Side-chain chemistry of a minibinder against a clostridial PadR regulator

A binder for this site had to cover a largely hydrophobic, helical surface while accommodating the acidic and basic side chains along its edges. The target was a PadR family transcriptional regulator from Clostridium, possibly a single domain of it, and the binder was a helical miniprotein of 76 residues. All structures were modelled, so every effect on binding reported here is a prediction rather than a measurement.

Target sequence: MDKEILKGFISIILLSLLKNNDMYGYQLSREIKELSNNQFLISEGTLYTALKRLEENNYITSYWVKIEQKLVERKYYKITLDGINILNEKIDDYKILNSIIISCLRGEKDE

Starting binder: SLSEALLRHAAKFKRALRARPAAGDPDPTEEIQRFALGFFSEMSEEPLSAEERRALFREFGRKAREAIREVREEAQ

Here is the predicted structure of the unmutated complex.
Amino acid sequence: MDKEILKGFISIILLSLLKNNDMYGYQLSREIKELSNNQFLISEGTLYTALKRLEENNYITSYWVKIEQKLVERKYYKITLDGINILNEKIDDYKILNSIIISCLRGEKDE
Amino acid sequence: SLSEALLRHAAKFKRALRARPAAGDPDPTEEIQRFALGFFSEMSEEPLSAEERRALFREFGRKAREAIREVREEAQ
């Protein structure tokens, strides 16, 4: 997968992952690497910036979980209802965009 | 601005169309997909109304068709 395209879609990818399960930062970075067939490792800075923006927009929330060893806490992220709604909107927008691409490939005139 | 982003991506698309070999791939599918995905990724970072999104989709279609026509006319 093209690194530039993957980076440009990071917020949609994060929301999609969090729609399935609450996850912490390392887990998210590993999932993104796996989605890229191990060709892209998102930097911690890029991931944190994207998560902060999503939280600022109330598309995700976060909470702390104590690990049984009591020495480590993990910050989990959870998609909100607004996050699910914006994700669905972005998916629908991409479908419209794809239909326009198909129209352009058929040589259809703009009306 | 998203208008400036659209123009930037459209210019990149047009350059990619011009770079194709004359006897090469006549199908611009990969190039238009890169145009769409590049622009969509920027558009998706903005809080937009439904009306604003529809307008941007129309402009994307116009710019894509325009670029294809311009490159074809240049090749004649």
């Amino acid at each position: 997968m093209d690194k530039e395209i993957l980076k440009g879609f990071i917020s949609i990818i994060l929301l999609s992952l969090l729609k399935n399960n609450d996850m912490y930062g390392y887990q998210l970075s590993r999932e993104i690497k796996e989605l890229s067939n191990n060709q892209f490792l998102i930097s911690e800075g890029t991931l944190y910036t994207a998560l902060k923006r999503l939280e600022e927009n109330n598309y995700i929330t976060s909470y702390w979980v104590k690990i049984e060893q009591k020495l480590v806490e993990r910050k989990y992220y959870k998609i909100t209802l607004d996050g699910i709604n914006i994700l669905n909107e972005k998916i629908d927008d991409y479908k419209i965009l794809n239909s326009i691409i198909i129209s352009c490939l058929r040589g259809e005139k703009d009306e | 601005s998203l208008s400036e982003a659209l123009l930037r991506h459209a210019a990149k698309f047009k350059r990619a169309l011009r770079a194709r070999p004359a006897a090469g791939d006549p199908d611009p599918t990969e190039e238009i997909q890169r145009f769409a995905l590049g622009f969509f990724s920027e558009m998706s970072e903005e809080p937009l109304s439904a009306e604003e999104r529809r307008a941007l989709f129309r402009e994307f279609g116009r710019k894509a068709r325009e670029a294809i026509r311009e490159v074809r006319e240049e090749a004649q």

The binder met the target mainly through its second and third helices. Each candidate carried a few swaps in the binder and was compared with the incumbent, the best design up to that point.

The first candidate was T29F/R53Y. Thr29, in the second helix, had rested on target Leu105, and Arg53, in the third, had formed salt bridges with target Glu89 and Asp93. Predicted binding was far weaker than for the starting design. No reliable pose emerged. Tyrosine could not replace the charge pairing, though the bulk added at position 29 may also have mattered.

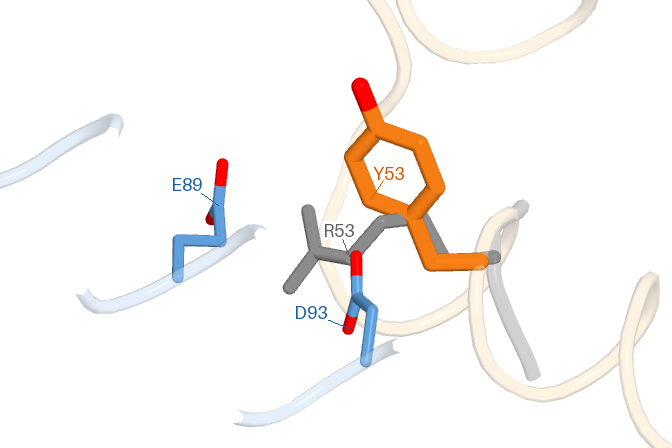
R53Y, laid onto the earlier design's pose beside target Glu89 and Asp93, with the old side chain gray, the new one orange and target residues blue. The close-ups each come from a single predicted structure, whose polar contacts are dashed; the text counts only contacts that most of the models share.

R34Y/G38A/S44L altered the second helix. Arg34 had grazed target Asp2 and Ile5, Gly38 had lacked a steady partner, and Ser44 had made a backbone hydrogen bond with target Lys90. Modelled binding improved, and the candidate became the incumbent. Tyr34 hydrogen-bonded to target Asp2 and joined Ala38 against target Ile5, while Leu44 reached target Phe9, Ile12 and Lys90. Fuller coverage of this nonpolar patch probably helped, although no swap could be credited alone.

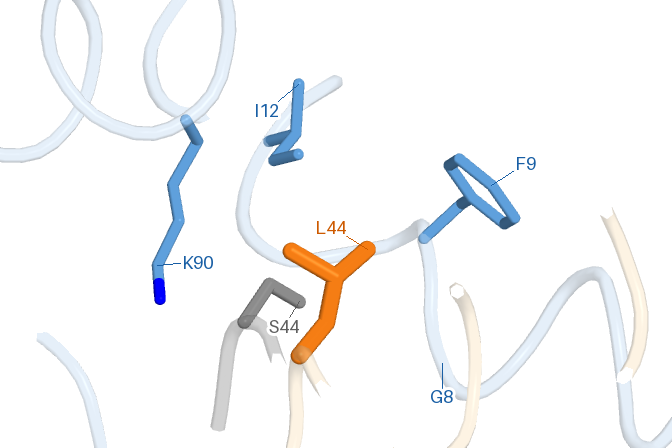
S44L with target Gly8, Phe9, Ile12 and Lys90.

A22S/L44T/G61A replaced that new leucine, together with Ala22, a loop residue without steady contacts, and Gly61, which had skimmed target Ile100 and Cys104. Predicted affinity stayed near baseline, and the incumbent stood. Ser22 and Ala61 added no contacts. Thr44 gave up the leucine's packing but hydrogen-bonded to target Lys90, suggesting that polar bonding could compensate here.

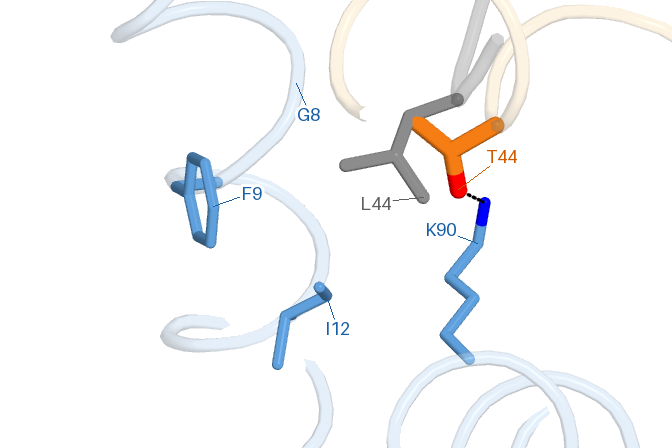
L44T with target Gly8, Phe9, Ile12 and Lys90.

Next came I32L/P47D. Ile32, in the second helix, had lain against target Ile101, Cys104 and Leu105, whereas Pro47 sat in a loop with no steady partner. The pair was predicted to help binding and was carried forward. Leu32 kept only target Ile101 and Leu105, and Asp47 gained nothing, so the contacts did not explain the improvement. Leucine's greater preference for helices was one possibility.

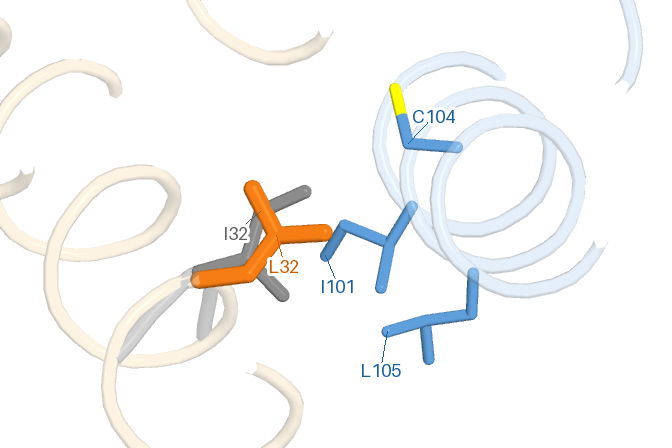
I32L with target Ile101, Cys104 and Leu105.

Y34N/A36F/A38G changed the two residues covering target Ile5, along with Ala36, which had nestled against target Leu97 and Ile101. Computed binding strength fell far below the incumbent's. Asn34 lost its contacts, including the bond to target Asp2, and Gly38 scarcely reached target Ile5. Phe36 added target Tyr94, but binder Phe57 lost target Ile100. Both the uncovered patch and crowding by the new ring were plausible causes.

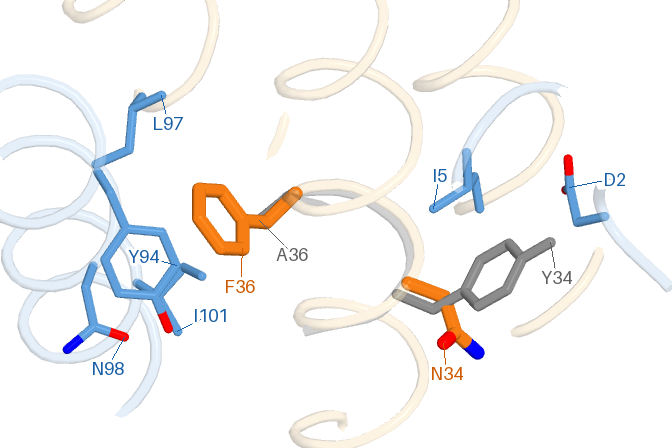
A36F and Y34N with target Asp2, Ile5, Tyr94, Leu97, Asn98 and Ile101.

R53Q/F57Y/I68V lay in the third helix. Arg53 had paired with the target's acids, Phe57 had covered target Asp93, Ile96, Leu97 and Ile100, and Ile68 had brushed target Cys104. Modelled binding deteriorated sharply, and the binder could not be placed with confidence. Glutamine removed the positive charge, while tyrosine brought a hydroxyl to a mostly nonpolar surface; either might have been costly.

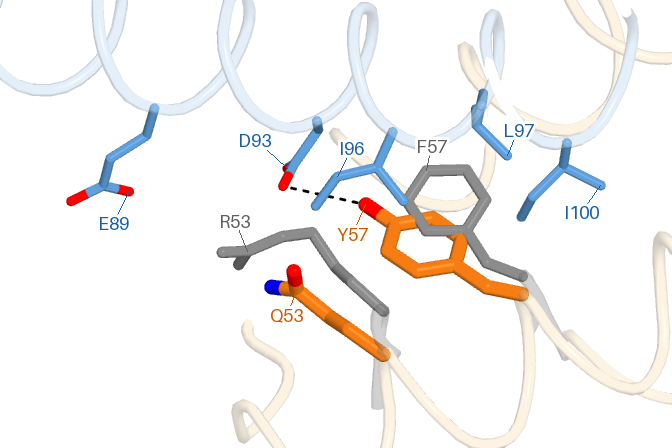
F57Y and R53Q with target Glu89, Asp93, Ile96, Leu97 and Ile100.

L32V/L37W/F57K replaced the same phenylalanine, as well as Leu32, against target Ile101 and Leu105, and Leu37, in light contact with target Ile5, Phe9 and Tyr94. Relative to the incumbent, predicted affinity dropped greatly. The pose was too uncertain to yield contacts. A charged lysine seemed ill suited to the aliphatic surface, but the shorter valine and bulky tryptophan could have contributed.

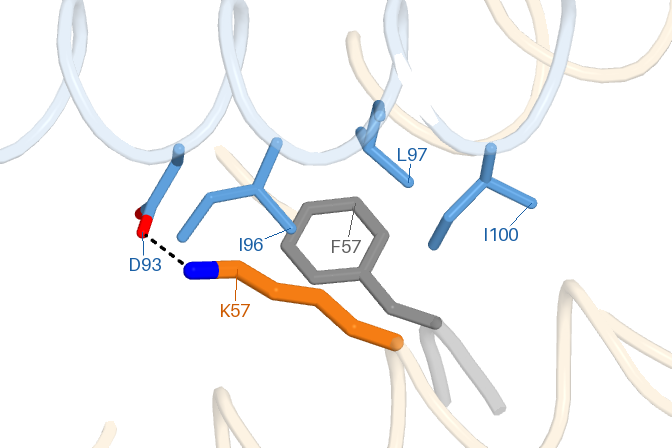
F57K with target Asp93, Ile96, Leu97 and Ile100.

A36L/F40W enlarged neighbouring residues on one face of the second helix. Ala36 had touched target Leu97 and Ile101, and Phe40 had sat among target Phe9, Asp93, Tyr94 and Leu97. The combination was expected to hurt binding badly. Leu36 gained target Ile100 and Trp40 hydrogen-bonded to target Asp93, yet binder Thr29 and Leu32 both lost target Leu105. The extra volume may have levered the helix out of position.

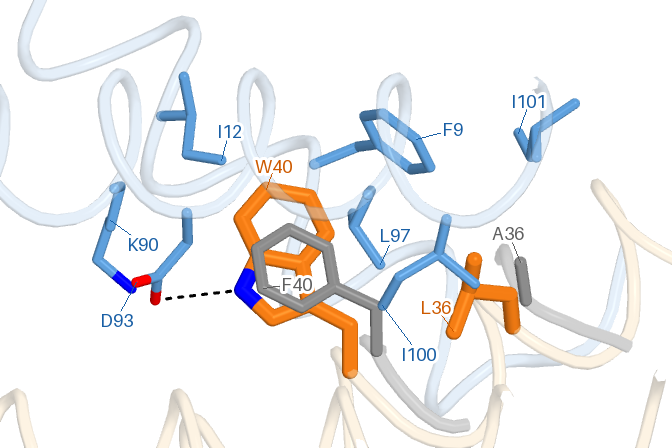
F40W and A36L with target Phe9, Ile12, Lys90, Asp93, Leu97, Ile100 and Ile101.

F40Y/R65N added a hydroxyl to that central ring and shortened Arg65, which had extended from the third helix over target Cys104, Lys109 and Asp110. Binding appeared much weaker in the model. Tyr40 kept the ring's contacts and bonded to the backbone of target Lys90, while Asn65 retained only target Cys104. The new bond perhaps failed to repay the burial of a polar group or the arginine's lost reach.

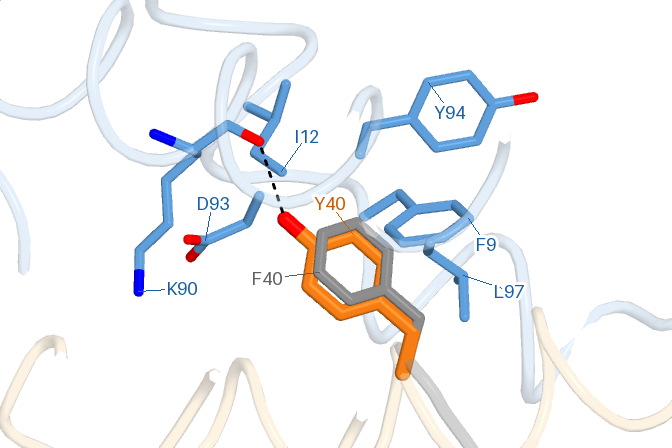
F40Y with target Phe9, Ile12, Lys90, Asp93, Tyr94 and Leu97.

S41G/F60W/R65H combined another change to that arginine with swaps at Ser41, against target Ile5 and Phe9, and Phe60, against target Leu97 and Ile100. Predicted binding declined steeply. Gly41 made only glancing contact, Trp60 added target Ile101, and His65 touched target Cys104 and Glu108 but no longer Lys109 or Asp110. A helix loosened by glycine, an oversized ring and the loss of charge were all possible explanations.

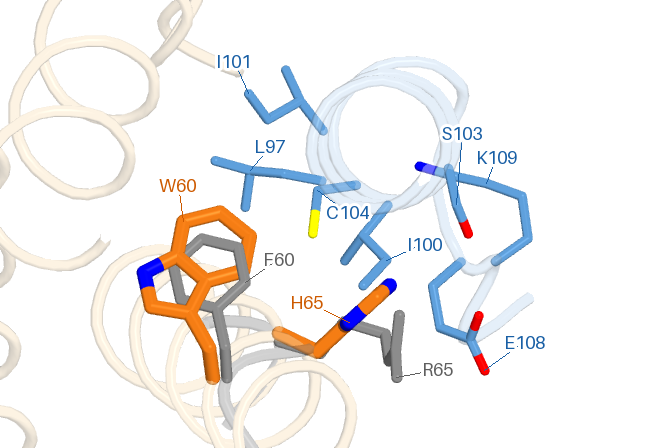
R65H and F60W with target Leu97, Ile100, Ile101, Ser103, Cys104, Glu108 and Lys109.

In A36W/L37F/L44E, the outgoing Ala36 had adjoined target Leu97 and Ile101, Leu37 had lightly touched target Ile5, Phe9 and Tyr94, and Leu44 had leaned on target Phe9 and Lys90. These swaps lowered computed affinity severely and left no dependable pose. Tryptophan probably overfilled the space at position 36, although the second ring and the new charge were not tested separately.

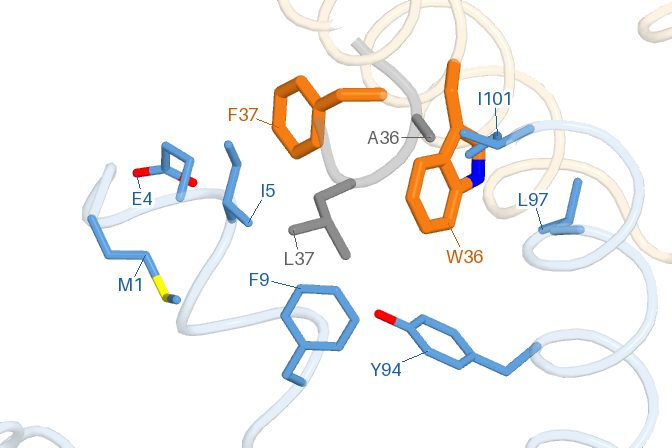
A36W and L37F with target Met1, Glu4, Ile5, Phe9, Tyr94, Leu97 and Ile101.

L32K/A38L/G61N replaced Leu32, on target Ile101 and Leu105, Ala38, on target Ile5, and Gly61, close to target Ile100 and Cys104. The prediction was of serious harm to binding, with no settled arrangement of the complex. Lysine would have put a charge against hydrophobic residues, and the other swaps added volume where room may have been scarce.

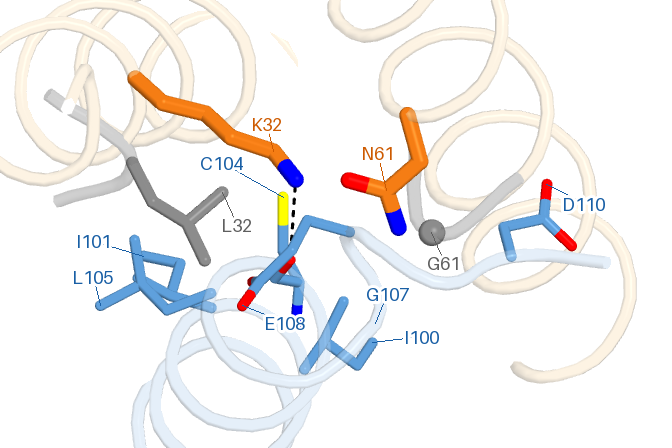
L32K and G61N with target Ile100, Ile101, Cys104, Leu105, Gly107, Glu108 and Asp110.

L32N/E46K/R65T changed the same leucine, the loop residue Glu46, which had grazed target Lys90, and Arg65, which had spanned target Cys104, Lys109 and Asp110. Expected binding strength was far lower than the incumbent's. Asn32 lost target Ile101, Lys46 had no steady partner, and Thr65 only brushed target Cys104. Binder Thr29 and Phe57 also shed hydrophobic contacts, suggesting that this end of the interface had loosened.

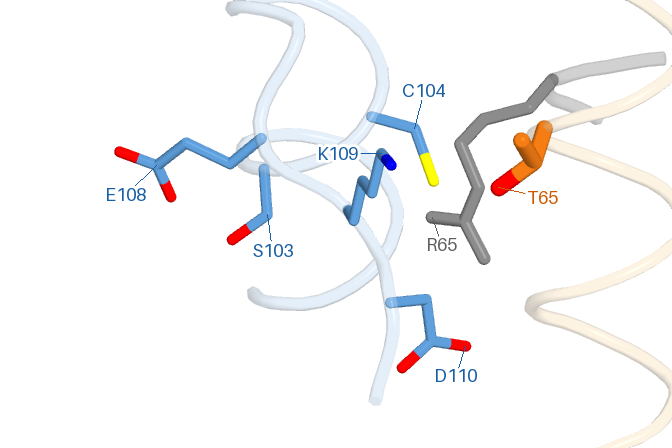
R65T with target Ser103, Cys104, Glu108, Lys109 and Asp110.

Y34R/L44S restored two starting residues, removing Tyr34 from target Asp2 and Ile5, and Leu44 from target Phe9 and Lys90. Modelled binding deteriorated. Arg34 found no steady contact, while Ser44 recovered its backbone hydrogen bond with target Lys90. Because a small polar residue had been tolerated at position 44, losing the tyrosine seemed the likelier cause, though serine need not behave like threonine.

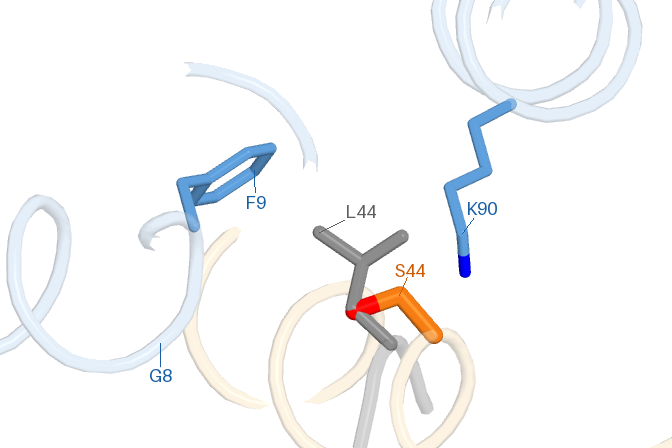
L44S with target Gly8, Phe9 and Lys90.

L37M/R58Q/I68M concerned residues in slight contact: Leu37 with target Ile5, Phe9 and Tyr94, Arg58 with target Asp110, and Ile68 with target Cys104. Predicted affinity remained about level, and the incumbent was retained. Met37 skimmed target Met1, Ile5 and Phe9, Gln58 had no steady contact, and Met68 settled on target Cys104. These peripheral positions apparently tolerated replacements of similar bulk.

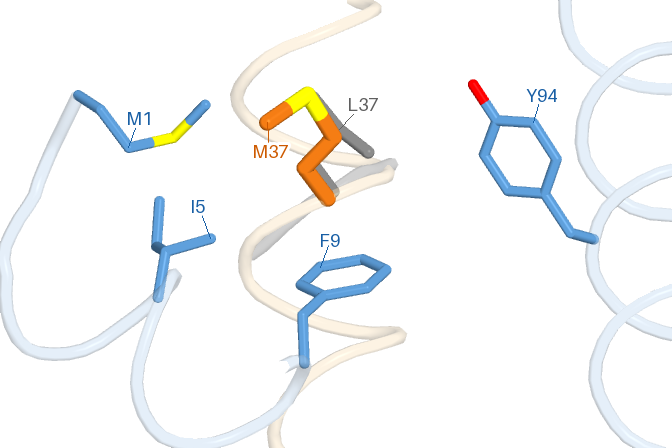
L37M with target Met1, Ile5, Phe9 and Tyr94.

A36F/R53Y/I68L removed the alanine beside target Leu97 and Ile101, the arginine bridging target Glu89 and Asp93, and the isoleucine near target Cys104. It was predicted to impair binding greatly, and no trustworthy pose was found. Crowding at position 36 and the loss of salt bridges both fitted earlier results, but their shares could not be separated.

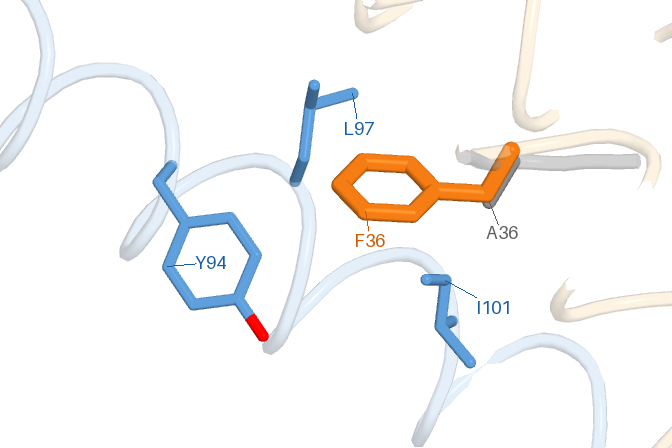
A36F with target Tyr94, Leu97 and Ile101.

A36G/A50R/R58E took away the methyl group facing target Leu97 and Ile101. In the third helix, Ala50 had lacked steady contacts and Arg58 had just reached target Asp110. Computed binding strength rose, making this the incumbent. Gly36 only grazed its neighbours, Arg50 and Glu58 had no steady partners, and binder Phe60 regained target Ile101. Glycine may have allowed a closer fit, although the altered charges could also have helped.

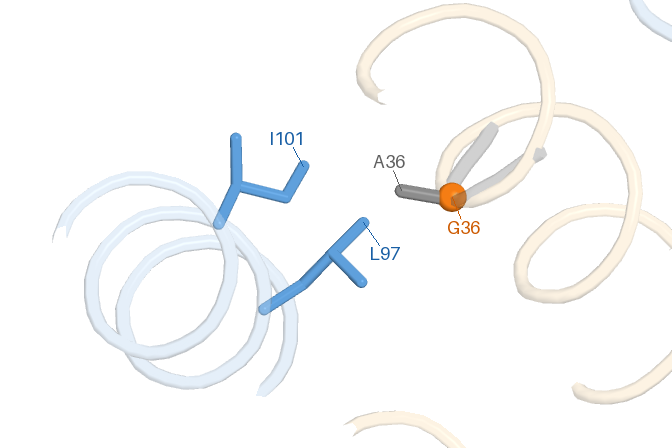
A36G with target Leu97 and Ile101.

P26T/F57I/I68M exchanged Pro26, a loop residue without steady contacts, Phe57, on target Asp93, Ile96, Leu97 and Ile100, and Ile68, at the edge of target Cys104. Modelled binding held roughly steady, leaving the incumbent in place. Thr26 remained unengaged, Ile57 kept the ring's partners except target Ile100, and Met68 met target Cys104. Binder Ser41 gained hydrogen bonds to the target backbone. Position 57 therefore seemed to need hydrophobic bulk more than aromaticity.

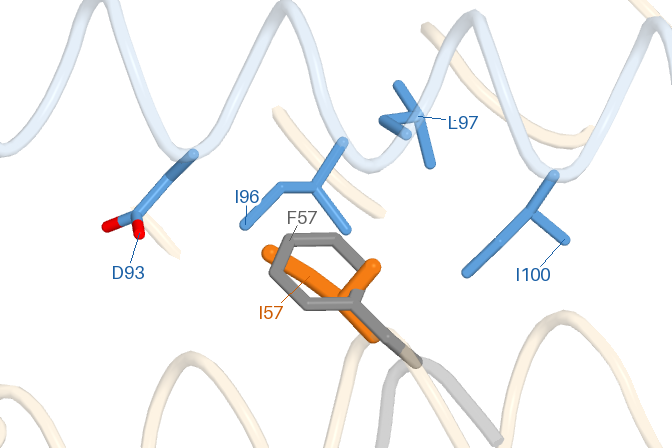
F57I with target Asp93, Ile96, Leu97 and Ile100.

L37E/S41A/F57S replaced Leu37, now against target Phe9, Ser41, against target Ile5 and Phe9, and Phe57, over the aliphatic patch around target Leu97. Predicted affinity fell far below baseline. Glu37 hydrogen-bonded to target Tyr94 and Ala41 kept the serine's partners while adding target Gly8, but Ser57 hardly reached target Leu97 and Ile100. Binder Phe60 also lost target Leu97. The new polar bond probably could not offset this loss of hydrophobic packing.

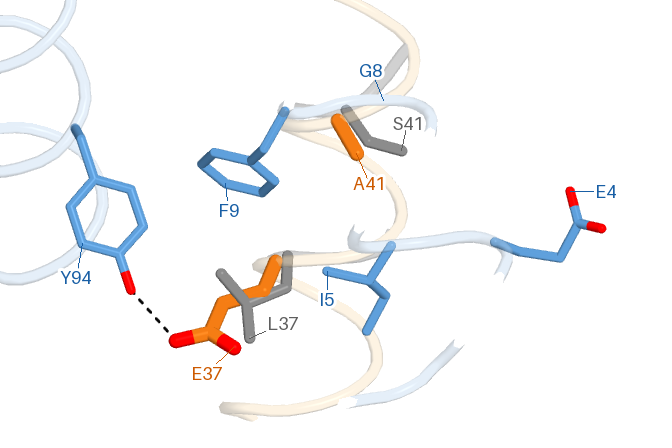
S41A and L37E with target Glu4, Ile5, Gly8, Phe9 and Tyr94.

The best design overall carried I32L/R34Y/A36G/G38A/S44L/P47D/A50R/R58E. It was predicted to bind far better than the starting design, and its interface was modelled with confidence.

Final binder: SLSEALLRHAAKFKRALRARPAAGDPDPTEELQYFGLAFFSEMLEEDLSREERRALFEEFGRKAREAIREVREEAQ

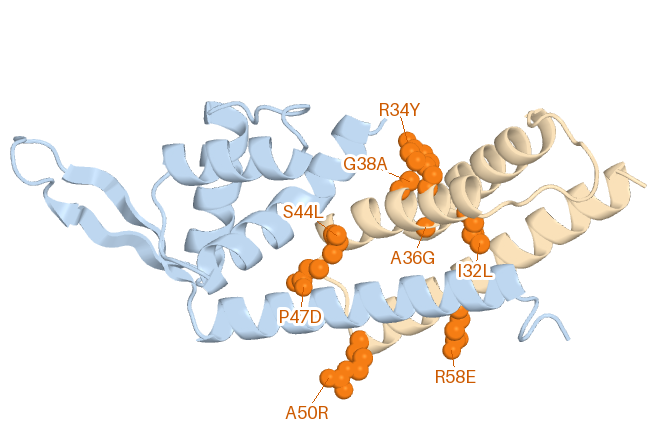
The whole final complex, with the target pale blue, the binder pale orange and side chains that differ from the start shown as orange spheres.

Since swaps always came in groups, preferences at single positions remained inferences. The predictions favored a closely fitted hydrophobic core: binder Phe40 among target Phe9, Tyr94 and Leu97, binder Phe57 and Phe60 across target Ile96, Leu97, Ile100 and Ile101, and binder Leu32 against target Ile101 and Leu105. Isoleucine was tolerated at position 57. Around target Ile5 they favored binder Tyr34 and Ala38, with leucine or threonine at position 44 beside target Lys90. At the polar edges they favored keeping binder Arg53 paired with target Glu89 and Asp93, and the long binder Arg65 by target Cys104.

The predictions disfavored anything larger than alanine at binder position 36, polar or charged residues at 32 and 57, enlarged rings at 40 and 60, and replacement of either of those arginines. Added bulk and new hydrogen bonds did not reliably raise predicted affinity; the models favored side chains that filled the available space without crowding it.